# Reading a Helical Interface: A Minibinder on a VapC45 PIN-like Protein

The target is the VapC45 PIN-like domain-containing protein from Hyphomicrobiales.

Target sequence: MKLLVDHNLSPAIARALQPLYPDHTFQALKDRFPPDTSDVDWMTELDRESGWAVLTKDLRIQSRPHERLALDRSKIVFFFLEGAWRKYSVPEAAARLIRLVPLMAKTVDIADRGRFALPINAGSKLRPHRD

Starting binder, a minibinder of 80 residues: SDKEEKYYKSARALVKAFRQVMKERLKGGADKETLRLAKKRFKYVLKAFKQNRDRGGKDDDWWDDDDDDDDDWDDDDDDR

The two are predicted to dock like this:
Amino acid sequence: MKLLVDHNLSPAIARALQPLYPDHTFQALKDRFPPDTSDVDWMTELDRESGWAVLTKDLRIQSRPHERLALDRSKIVFFFLEGAWRKYSVPEAAARLIRLVPLMAKTVDIADRGRFALPINAGSKLRPHRD
Amino acid sequence: SDKEEKYYKSARALVKAFRQVMKERLKGGADKETLRLAKKRFKYVLKAFKQNRDRGGKDDDWWDDDDDDDDDWDDDDDDR
Repeated sequence: MKLLVDHNLSPAIARALQPLYPDHTFQALKDRFPPDTSDVDWMTELDRESGWAVLTKDLRIQSRPHERLALDRSKIVFFFLEGAWRKYSVPEAAARLIRLVPLMAKTVDIADRGRFALPINAGSKLRPHRD
Repeated sequence: SDKEEKYYKSARALVKAFRQVMKERLKGGADKETLRLAKKRFKYVLKAFKQNRDRGGKDDDWWDDDDDDDDDWDDDDDDR
């Protein structure tokens, strides 16, 4: 799995996950792309390769007509941190995500696209993201 | 103090999650050298969280951590 941590999340999340999962790639959007990179542009770049997912709290491109079309056509899996996730500190979020990497990797392996809400517990199932 | 309690709770949760996944990967046949490197790099991760606190990004740092070389995850109890 290749996971991009969106700009609305700390780059430290990507760095916390990498040591345990050397067979996966974790990158922060802030570290990989210039700060002025549009959502369409970095999605287009990710779409050049299979197996990319994005971890995000909020995806504003869902409400923009031009960017929404690019989102809908992309072969990218999105994992959303909703509800209770918003109250966790970065280390607490990293702790939970460390346990969830296998679920995310399996999802990316099976689905080539989709938008999912991550559960707070690793034993729970993914649910579709609600716009 | 509330700062110390918040710091220890966050650090303990992260270390506990790391140790749990380490055990599961070892049980699943992961190479021991790979796991030793993961532990070494994880110390760097903890240090980086502490350092990121000083950049004014208080909403996503450990917040109330001191600036010292703090290795709490080495001192953590094994039965929490």

The structures here were modelled and the outcomes computed from them, so every statement about binding is a prediction, not a measurement.

## Helix 1 beside R99

The first step joined two edits, A17→E on the binder's helix 1 and R41→E on its helix 2. In the starting design, the first running best, A17 lay against the target's A95, I98 and R99, while R41 rested on the target's P19.

With A17→E and R41→E in place, the binder appeared to underperform the running best in the computed ranking, so the starting design was kept. E17 formed a salt bridge with the target's R99 and still touched A95, but no longer I98. E41 stayed against P19. Nearby, the binder's E24 also paired with R99, while Q20 lost its hydrogen bond to that residue. These contacts do not explain the loss, since the model gained opposite-charge pairs, and the two edits were not separated.

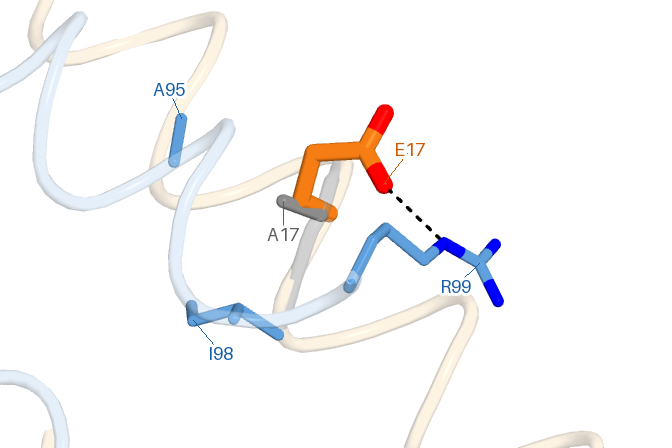
The A17→E edit with the target's A95, I98 and R99; the old side chain is gray, the new one orange and the target's residues blue. Each close-up shows one of several predicted models, with close polar atoms joined by dashes; the text counts only contacts that most of the models share.

The second step paired A17→E with S10→D, also on helix 1. S10 had rested against the target's P91, and A17 had the contacts already described.

The S10→D, A17→E variant's engagement with the target likely intensified, and this design became the running best. D10 gained a hydrogen bond to the target's S89 and touched both P91 and E92, though its negative charge sat close to that of E92. The binder's K6 formed a salt bridge with E92. E17 paired with R99 while keeping A95 and I98. Added charge pairing with R99 and E92 may have helped, but the share owed to each edit is unknown.

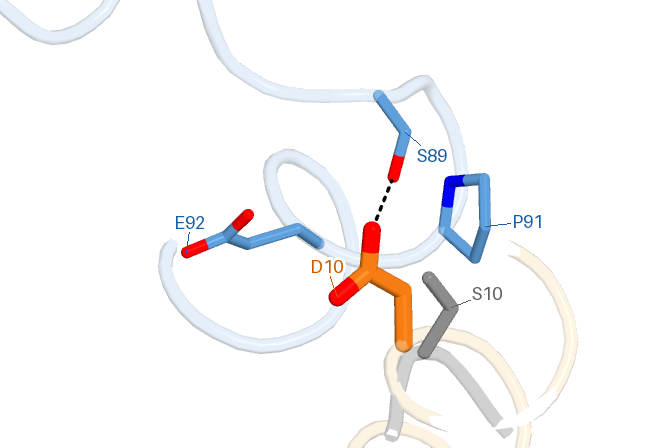
The S10→D edit beside the target's S89, P91 and E92.

## The ground around P91 and E92

The third step combined A11→L on helix 1 with F49→M on helix 2. A11 had made only slight contact with the target's P91. F49 was more deeply engaged, lying against the target's A12, A16, V90 and P91.

The pair was likely, relative to the running best, beneficial for binding the target, and both edits were carried forward. L11 now pressed against P91, while M49 kept A12 and P91 but gave up A16 and V90. The binder's A38 also settled against the target's P19. One plausible reason is that leucine offers P91 far more nonpolar surface than alanine does. The effect of M49 cannot be told apart from that of L11.

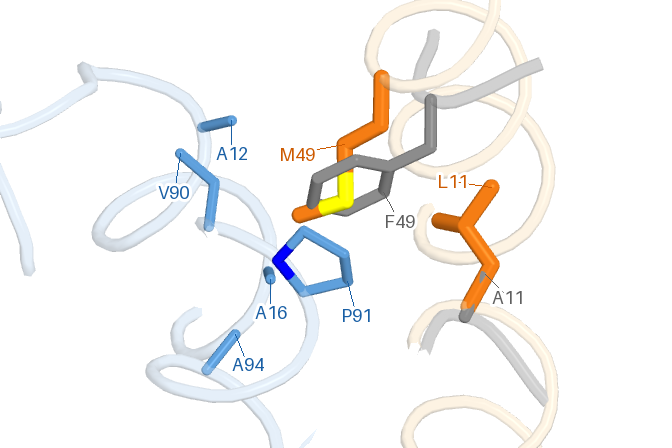
The F49→M and A11→L edits near the target's A12, A16, V90, P91 and A94.

The fourth step made three edits: A13→K on helix 1, N52→D on helix 2 and W73→Y in a loop. A13 had only grazed the target's A95. N52 and W73 had no lasting contact with the target.

With these edits in place, the binder appeared to outbind the running best, and it took over that role. K13 formed a salt bridge with the target's E92 and lay alongside it, while K6 lost its own salt bridge there. D52 and Y73 remained out of contact. The positive charge of lysine beside the negative charge of E92 is the likeliest visible reason, though the other two edits may also have contributed.

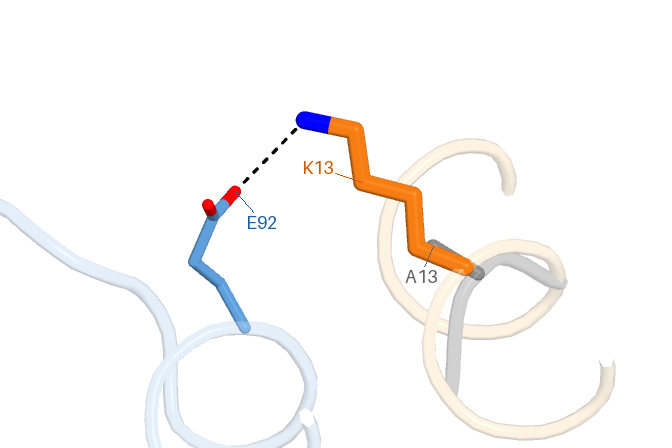
The A13→K edit and the target's E92.

## Helix 2 over R15 and A16

The fifth step brought together V45→T on helix 2 and R55→P in a loop. V45 rested against the target's R15 and A16, and R55 had no lasting contact with the target.

The V45→T, R55→P variant's engagement with the target likely faded, so the running best stayed in place. T45 kept both neighbors and added a hydrogen bond from its side chain to the backbone of R15. K6 regained its salt bridge with E92, and the binder's Y7 reached S89, but R25 no longer lay against L20. Threonine is close to valine in size but more polar, which may suit this contact less well. The proline could also have mattered, by disturbing the binder itself.

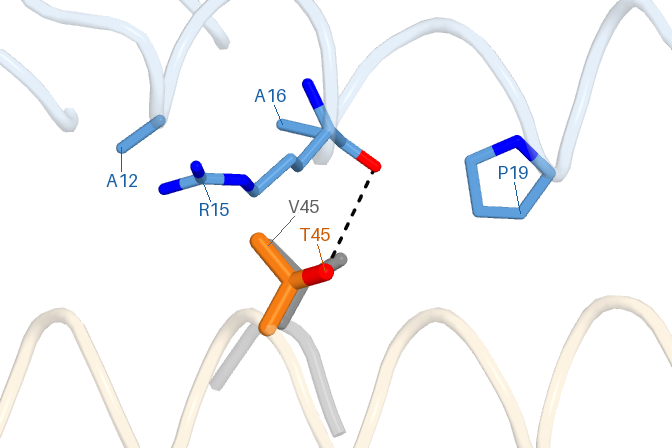
The V45→T edit near the target's A12, R15, A16 and P19.

The sixth step set V45→T beside K50→M, both on helix 2. V45 had the same two neighbors, R15 and A16, and K50 did not touch the target steadily.

This combination was likely, relative to the running best, detrimental to binding the target, and it was not adopted. T45 again held R15 and A16 and bonded to the backbone of R15, M50 stayed clear of the target, and K6 paired with E92. The contact list had therefore grown while the predicted result fell. A polar hydroxyl in place of a nonpolar methyl is a possible cause, but the contacts alone do not show it.

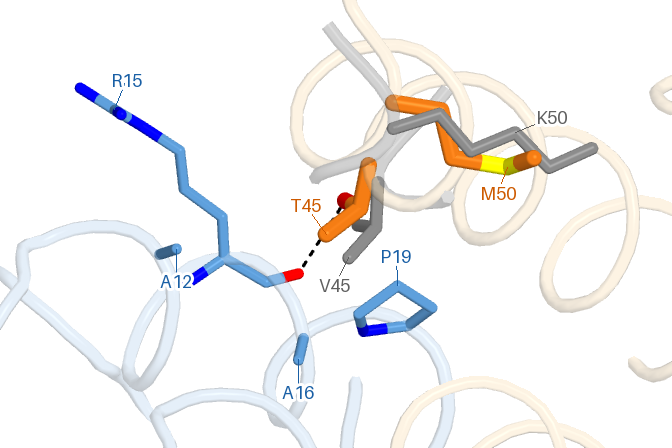
The V45→T edit, from the variant that also carried K50→M, with the target's A12, R15, A16 and P19.

The seventh step grouped V45→T with two loop edits, R55→P and D65→K. Only V45 touched the target, through R15 and A16.

With all three in place, the binder appeared to underperform the running best, which was retained. T45 kept its neighbors and its hydrogen bond to the backbone of R15, and Y7 gained contact with S89. Neither P55 nor K65 reached the target. Threonine's greater polarity remains a candidate reason, with the loop edits as possible contributors.

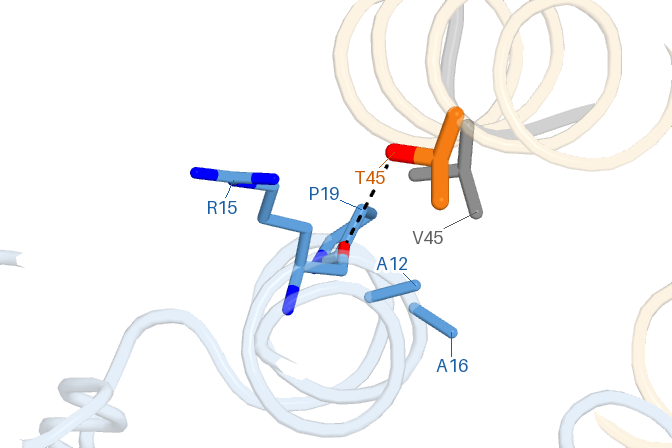
The V45→T edit from the variant with R55→P and D65→K, shown with the target's A12, R15, A16 and P19.

The eighth step put V45→T together with D60→E, a loop edit that kept the negative charge. D60 had no steady contact, while V45 lay against R15 and A16.

The variant's engagement with the target likely faded, and the running best was unchanged. T45 made the same contacts and hydrogen bond as before, and E60 stayed away from the target. Elsewhere, D10 lost its contact with P91 and R25 its contact with L20, while Y7 gained S89. The weaker nonpolar contact at P91 and L20 may account for part of the decline.

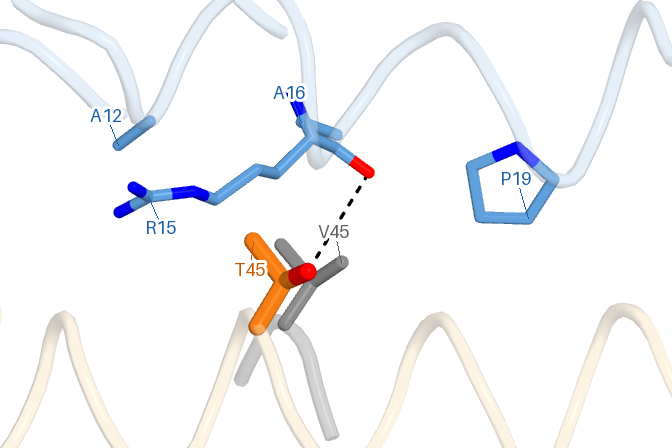
The V45→T edit from the variant with D60→E, near the target's A12, R15, A16 and P19.

The ninth step joined V45→T to K27→A on helix 1. K27 made no lasting contact with the target, and V45 held its usual place against R15 and A16.

The pair was likely, relative to the running best, detrimental to binding the target, so neither edit was carried forward. T45 kept R15 and A16 and bonded to the backbone of R15; A27 remained out of contact. No contact was listed as lost, so the interface does not explain the result. The exchange of a nonpolar group for a polar one at position 45 is only a tentative reason.

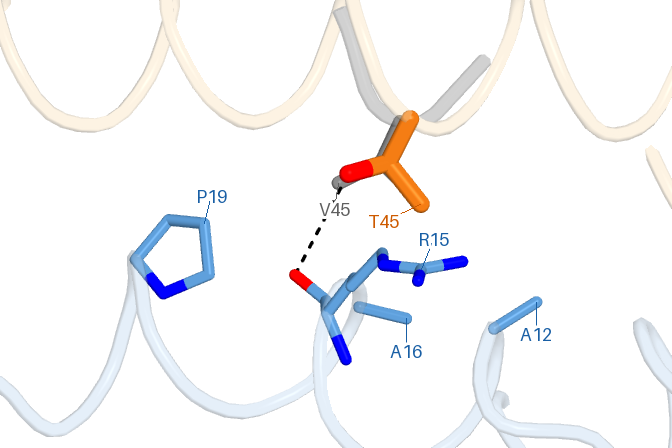
The V45→T edit from the variant with K27→A, with the target's A12, R15, A16 and P19.

The tenth step linked V45→T with T34→H on helix 2 and W63→L in a loop. T34 and W63 had no steady partners on the target; V45 had R15 and A16.

With these edits in place, the binder appeared to underperform the running best, which stood. T45 still touched R15 and A16, this time without the hydrogen bond to R15. V21 lost its contact with R99 and F42 its contact with P19, while K6 paired with E92, Y7 met S89 and K13 met A95. Losing the large aromatic contact at P19 may have outweighed the gains.

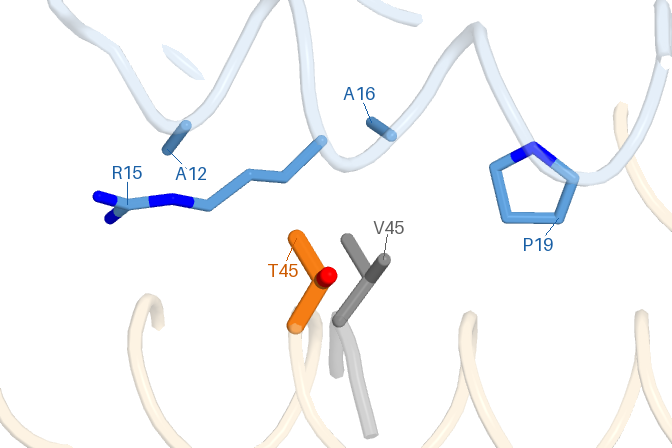
The V45→T edit from the variant with T34→H and W63→L, near the target's A12, R15, A16 and P19.

## The polar rim of helix 1

The eleventh step made three edits on helix 1: D10→T, K13→V and R25→M. D10 had bonded to S89 and touched P91 and E92, despite the like charge of E92. K13 had held E92 by a salt bridge. R25 had bonded through its side chain to the backbone of L20 and lain against L20 and Y21.

The variant's engagement with the target likely faded severely, and the running best was kept. The model gave no trustworthy placement on the target, so no new contacts can be described. All three edits removed a charge, including the lysine that paired with E92, which may be why the interface failed in the model. Their separate effects are unknown.

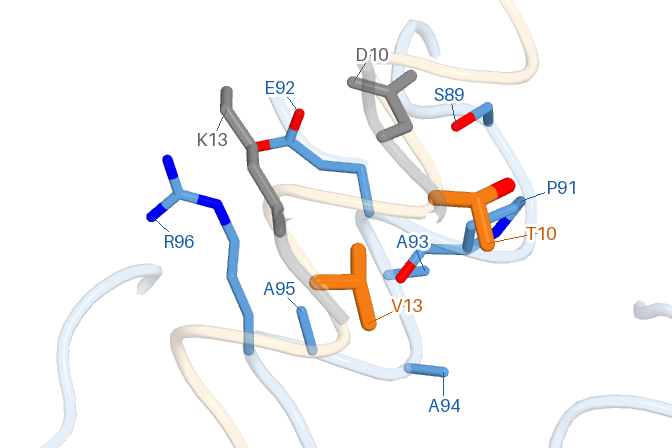
The D10→T and K13→V edits, laid onto the earlier design's pose, with the target's S89, P91, E92, A93, A94, A95 and R96.

## Across both helices

The twelfth step combined R41→E and V45→T on helix 2. R41 rested on the target's P19, and V45 on R15 and A16.

The pair was likely, relative to the running best, detrimental to binding the target, and was set aside. E41 still touched P19 and T45 still touched R15 and A16, but T45 made no hydrogen bond to R15. V21 let go of R99, and F42 let go of P19. The reduced nonpolar contact at P19 is a plausible reason, though neither edit can be singled out.

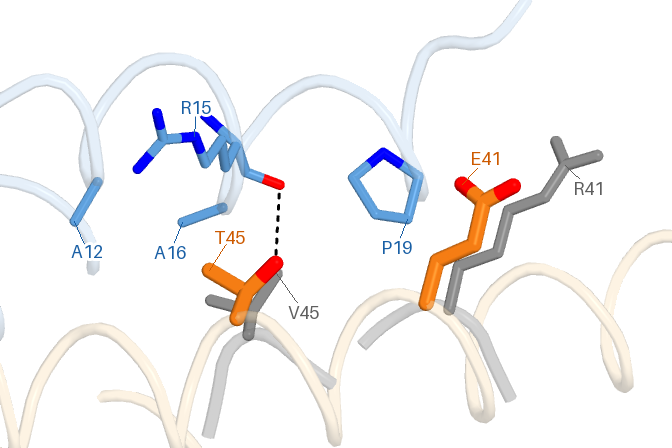
The V45→T and R41→E edits near the target's A12, R15, A16 and P19.

The thirteenth step changed L11→M and R25→Y on helix 1, and M49→L on helix 2. L11 and M49 both lay against P91, while R25 bonded to the backbone of L20 and covered L20 and Y21.

With these edits in place, the binder appeared to underperform the running best by a wide margin, and the running best held. M11 stayed on P91, but L49 moved to V90. Y25 kept the hydrogen bond to the backbone of L20 yet lost the side-chain contact with L20 and Y21. F42 also left P19 and V21 left R99, despite gains by K6, Y7 and E17. Tyrosine lacks arginine's positive charge, which may have contributed, but three edits were in play.

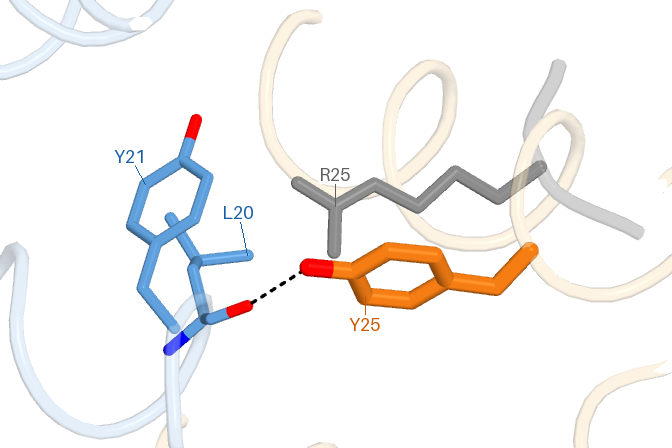
The R25→Y edit beside the target's L20 and Y21.

The fourteenth step placed V45→T with L46→F, its neighbor on helix 2. V45 touched R15 and A16, whereas L46 had no lasting contact.

The variant's engagement with the target likely faded, leaving the running best as it was. The whole binder shifted on the target. T45 nevertheless kept R15 and A16 and bonded to the backbone of R15, and K6 paired with E92. F46 did not touch the target. The bulk of phenylalanine may have displaced the helix, although the threonine edit was also present.

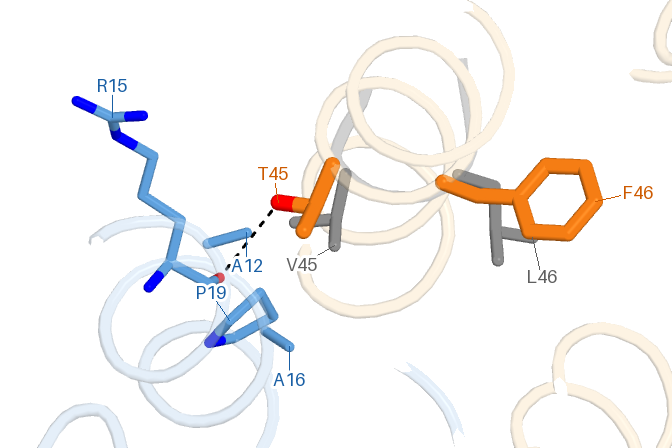
The V45→T and L46→F edits near the target's A12, R15, A16 and P19.

The fifteenth step changed D10→E on helix 1, and F42→M and M49→Q on helix 2. D10 had its hydrogen bond to S89 and its contacts with P91 and E92; F42 rested on P19, and M49 on P91.

The set was likely, relative to the running best, strongly detrimental to binding the target, so the running best remained. No reliable placement emerged, leaving the new contacts unknown. The polar amide of glutamine is a poor match for nonpolar contact with P91, which may be one cause among three.

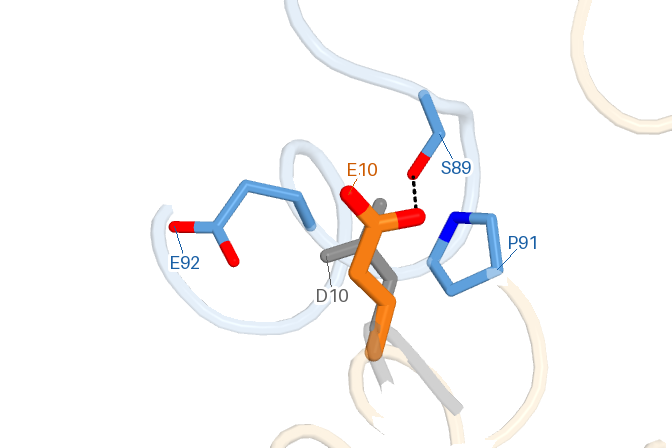
The D10→E edit, from the variant with F42→M and M49→Q, and the target's S89, P91 and E92.

The sixteenth step paired D10→E with F18→L, both on helix 1. D10 had the contacts just given, and F18 lay against the target's L20.

With both in place, the binder appeared to underperform the running best by a large amount, and it was not adopted. Its position on the target could not be modelled with confidence. Glutamate keeps the charge of aspartate but is longer, and leucine is smaller than phenylalanine, so altered size may have upset the fit. Which edit mattered more is unresolved.

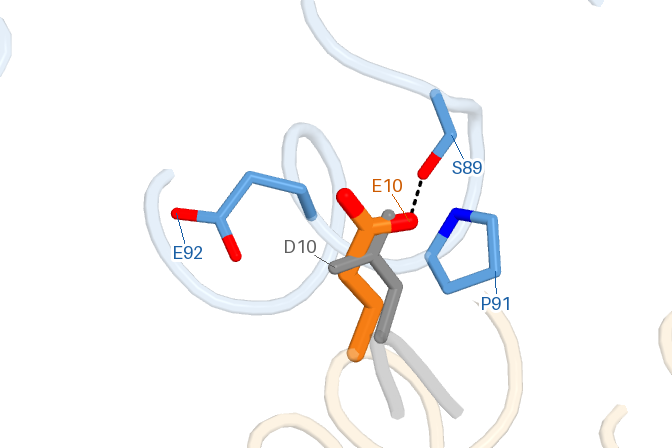
The D10→E edit, from the variant with F18→L, and the target's S89, P91 and E92.

## The L20 and Y21 corner

The seventeenth step changed F18→W and R25→F on helix 1. F18 covered L20; R25 bonded to the backbone of L20 and lay against L20 and Y21.

The variant's engagement with the target likely faded sharply, and the running best was retained. W18 touched L20 and I98, and F25 stayed on L20 and Y21, but the hydrogen bond to the backbone of L20 was gone. V21 gained I98, while F42 lost P19. Phenylalanine's side chain can neither form that hydrogen bond nor carry arginine's charge, a likely part of the reason.

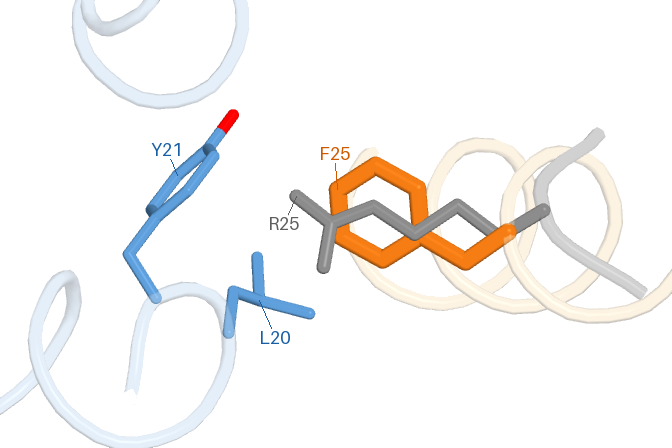
The R25→F edit beside the target's L20 and Y21.

The eighteenth step made three aromatic edits on helix 1: L14→F, E17→W and R25→W. L14 nestled against P91, A94 and A95, E17 touched A95 and paired with R99, and R25 held the L20 and Y21 corner.

The trio was likely, relative to the running best, strongly detrimental to binding the target, and the running best did not change. The model found no dependable placement. Tryptophan at position 17 cannot supply the negative charge that had faced R99, which may have contributed alongside the added bulk.

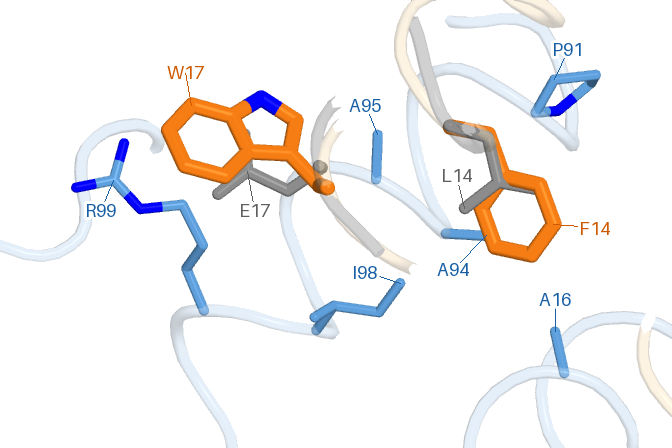
The L14→F and E17→W edits with the target's A16, P91, A94, A95, I98 and R99.

The nineteenth step joined L11→E on helix 1 with F42→W on helix 2. L11 lay against P91, and F42 against P19.

With both in place, the binder appeared to underperform the running best by a wide margin. The binder shifted on the target: E11 hardly met P91, and W42 touched A16 instead of P19. R25 formed a salt bridge with the target's D23 but left L20, as did M22. V21 gained I98, and T34 gained P22. A charged glutamate is poorly suited to nonpolar P91, a likely contributor to the loss.

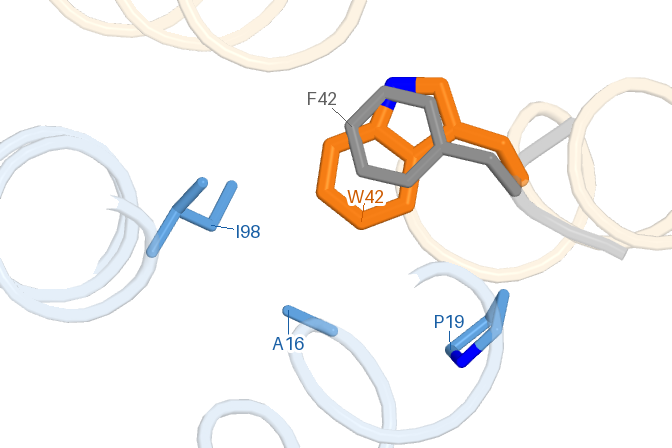
The F42→W edit near the target's A16, P19 and I98.

The overall best was therefore the design reached at the fourth step, carrying S10→D, A11→L, A13→K, A17→E, F49→M, N52→D and W73→Y. It was predicted to bind far better than the starting design.

Final binder: SDKEEKYYKDLRKLVKEFRQVMKERLKGGADKETLRLAKKRFKYVLKAMKQDRDRGGKDDDWWDDDDDDDDDYDDDDDDR

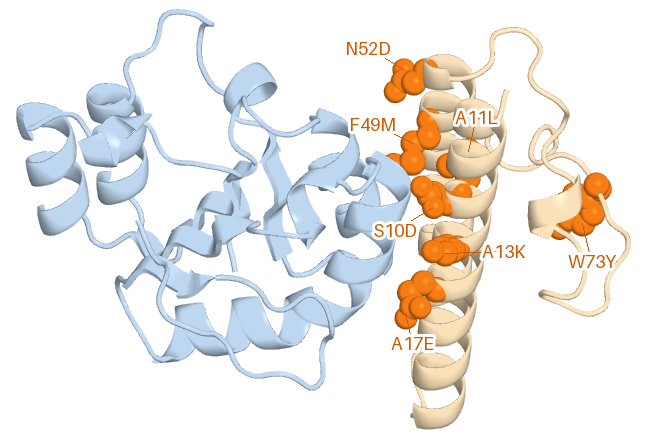
The whole final complex, with the target pale blue, the binder pale orange and the side chains that differ from the start as orange spheres.

## What this target wants from a binder

The predictions favor a binder whose two helices place nonpolar side chains over the target's prolines, alanines and L20, with charged groups around them. On helix 1, L11 and L14 served P91 and the nearby alanines, while F18, V21 and M22 gathered at L20. On helix 2, F42 covered P19, V45 met R15 and A16, and M49 met P91.

Charge needs to match its surroundings. The predictions favor lysine at position 13, facing E92, and glutamate at 17, facing R99, though A17→E also appeared in a weaker pair with R41→E. Aspartate at 10 belonged to the best design despite sitting near E92; both variants with glutamate there, and the one with threonine, fell far behind. Arginine at 25 seems worth keeping, since methionine, tyrosine, phenylalanine and tryptophan each appeared in a far weaker variant.

Threonine at 45 is best avoided: every variant carrying it fell behind, even when it gained a hydrogen bond. The predictions also caution against glutamate at 11 or 41, glutamine at 49, and resizing F18 or F42. All these warnings come from combined edits, so they are guides to where care is due, not verdicts on single residues.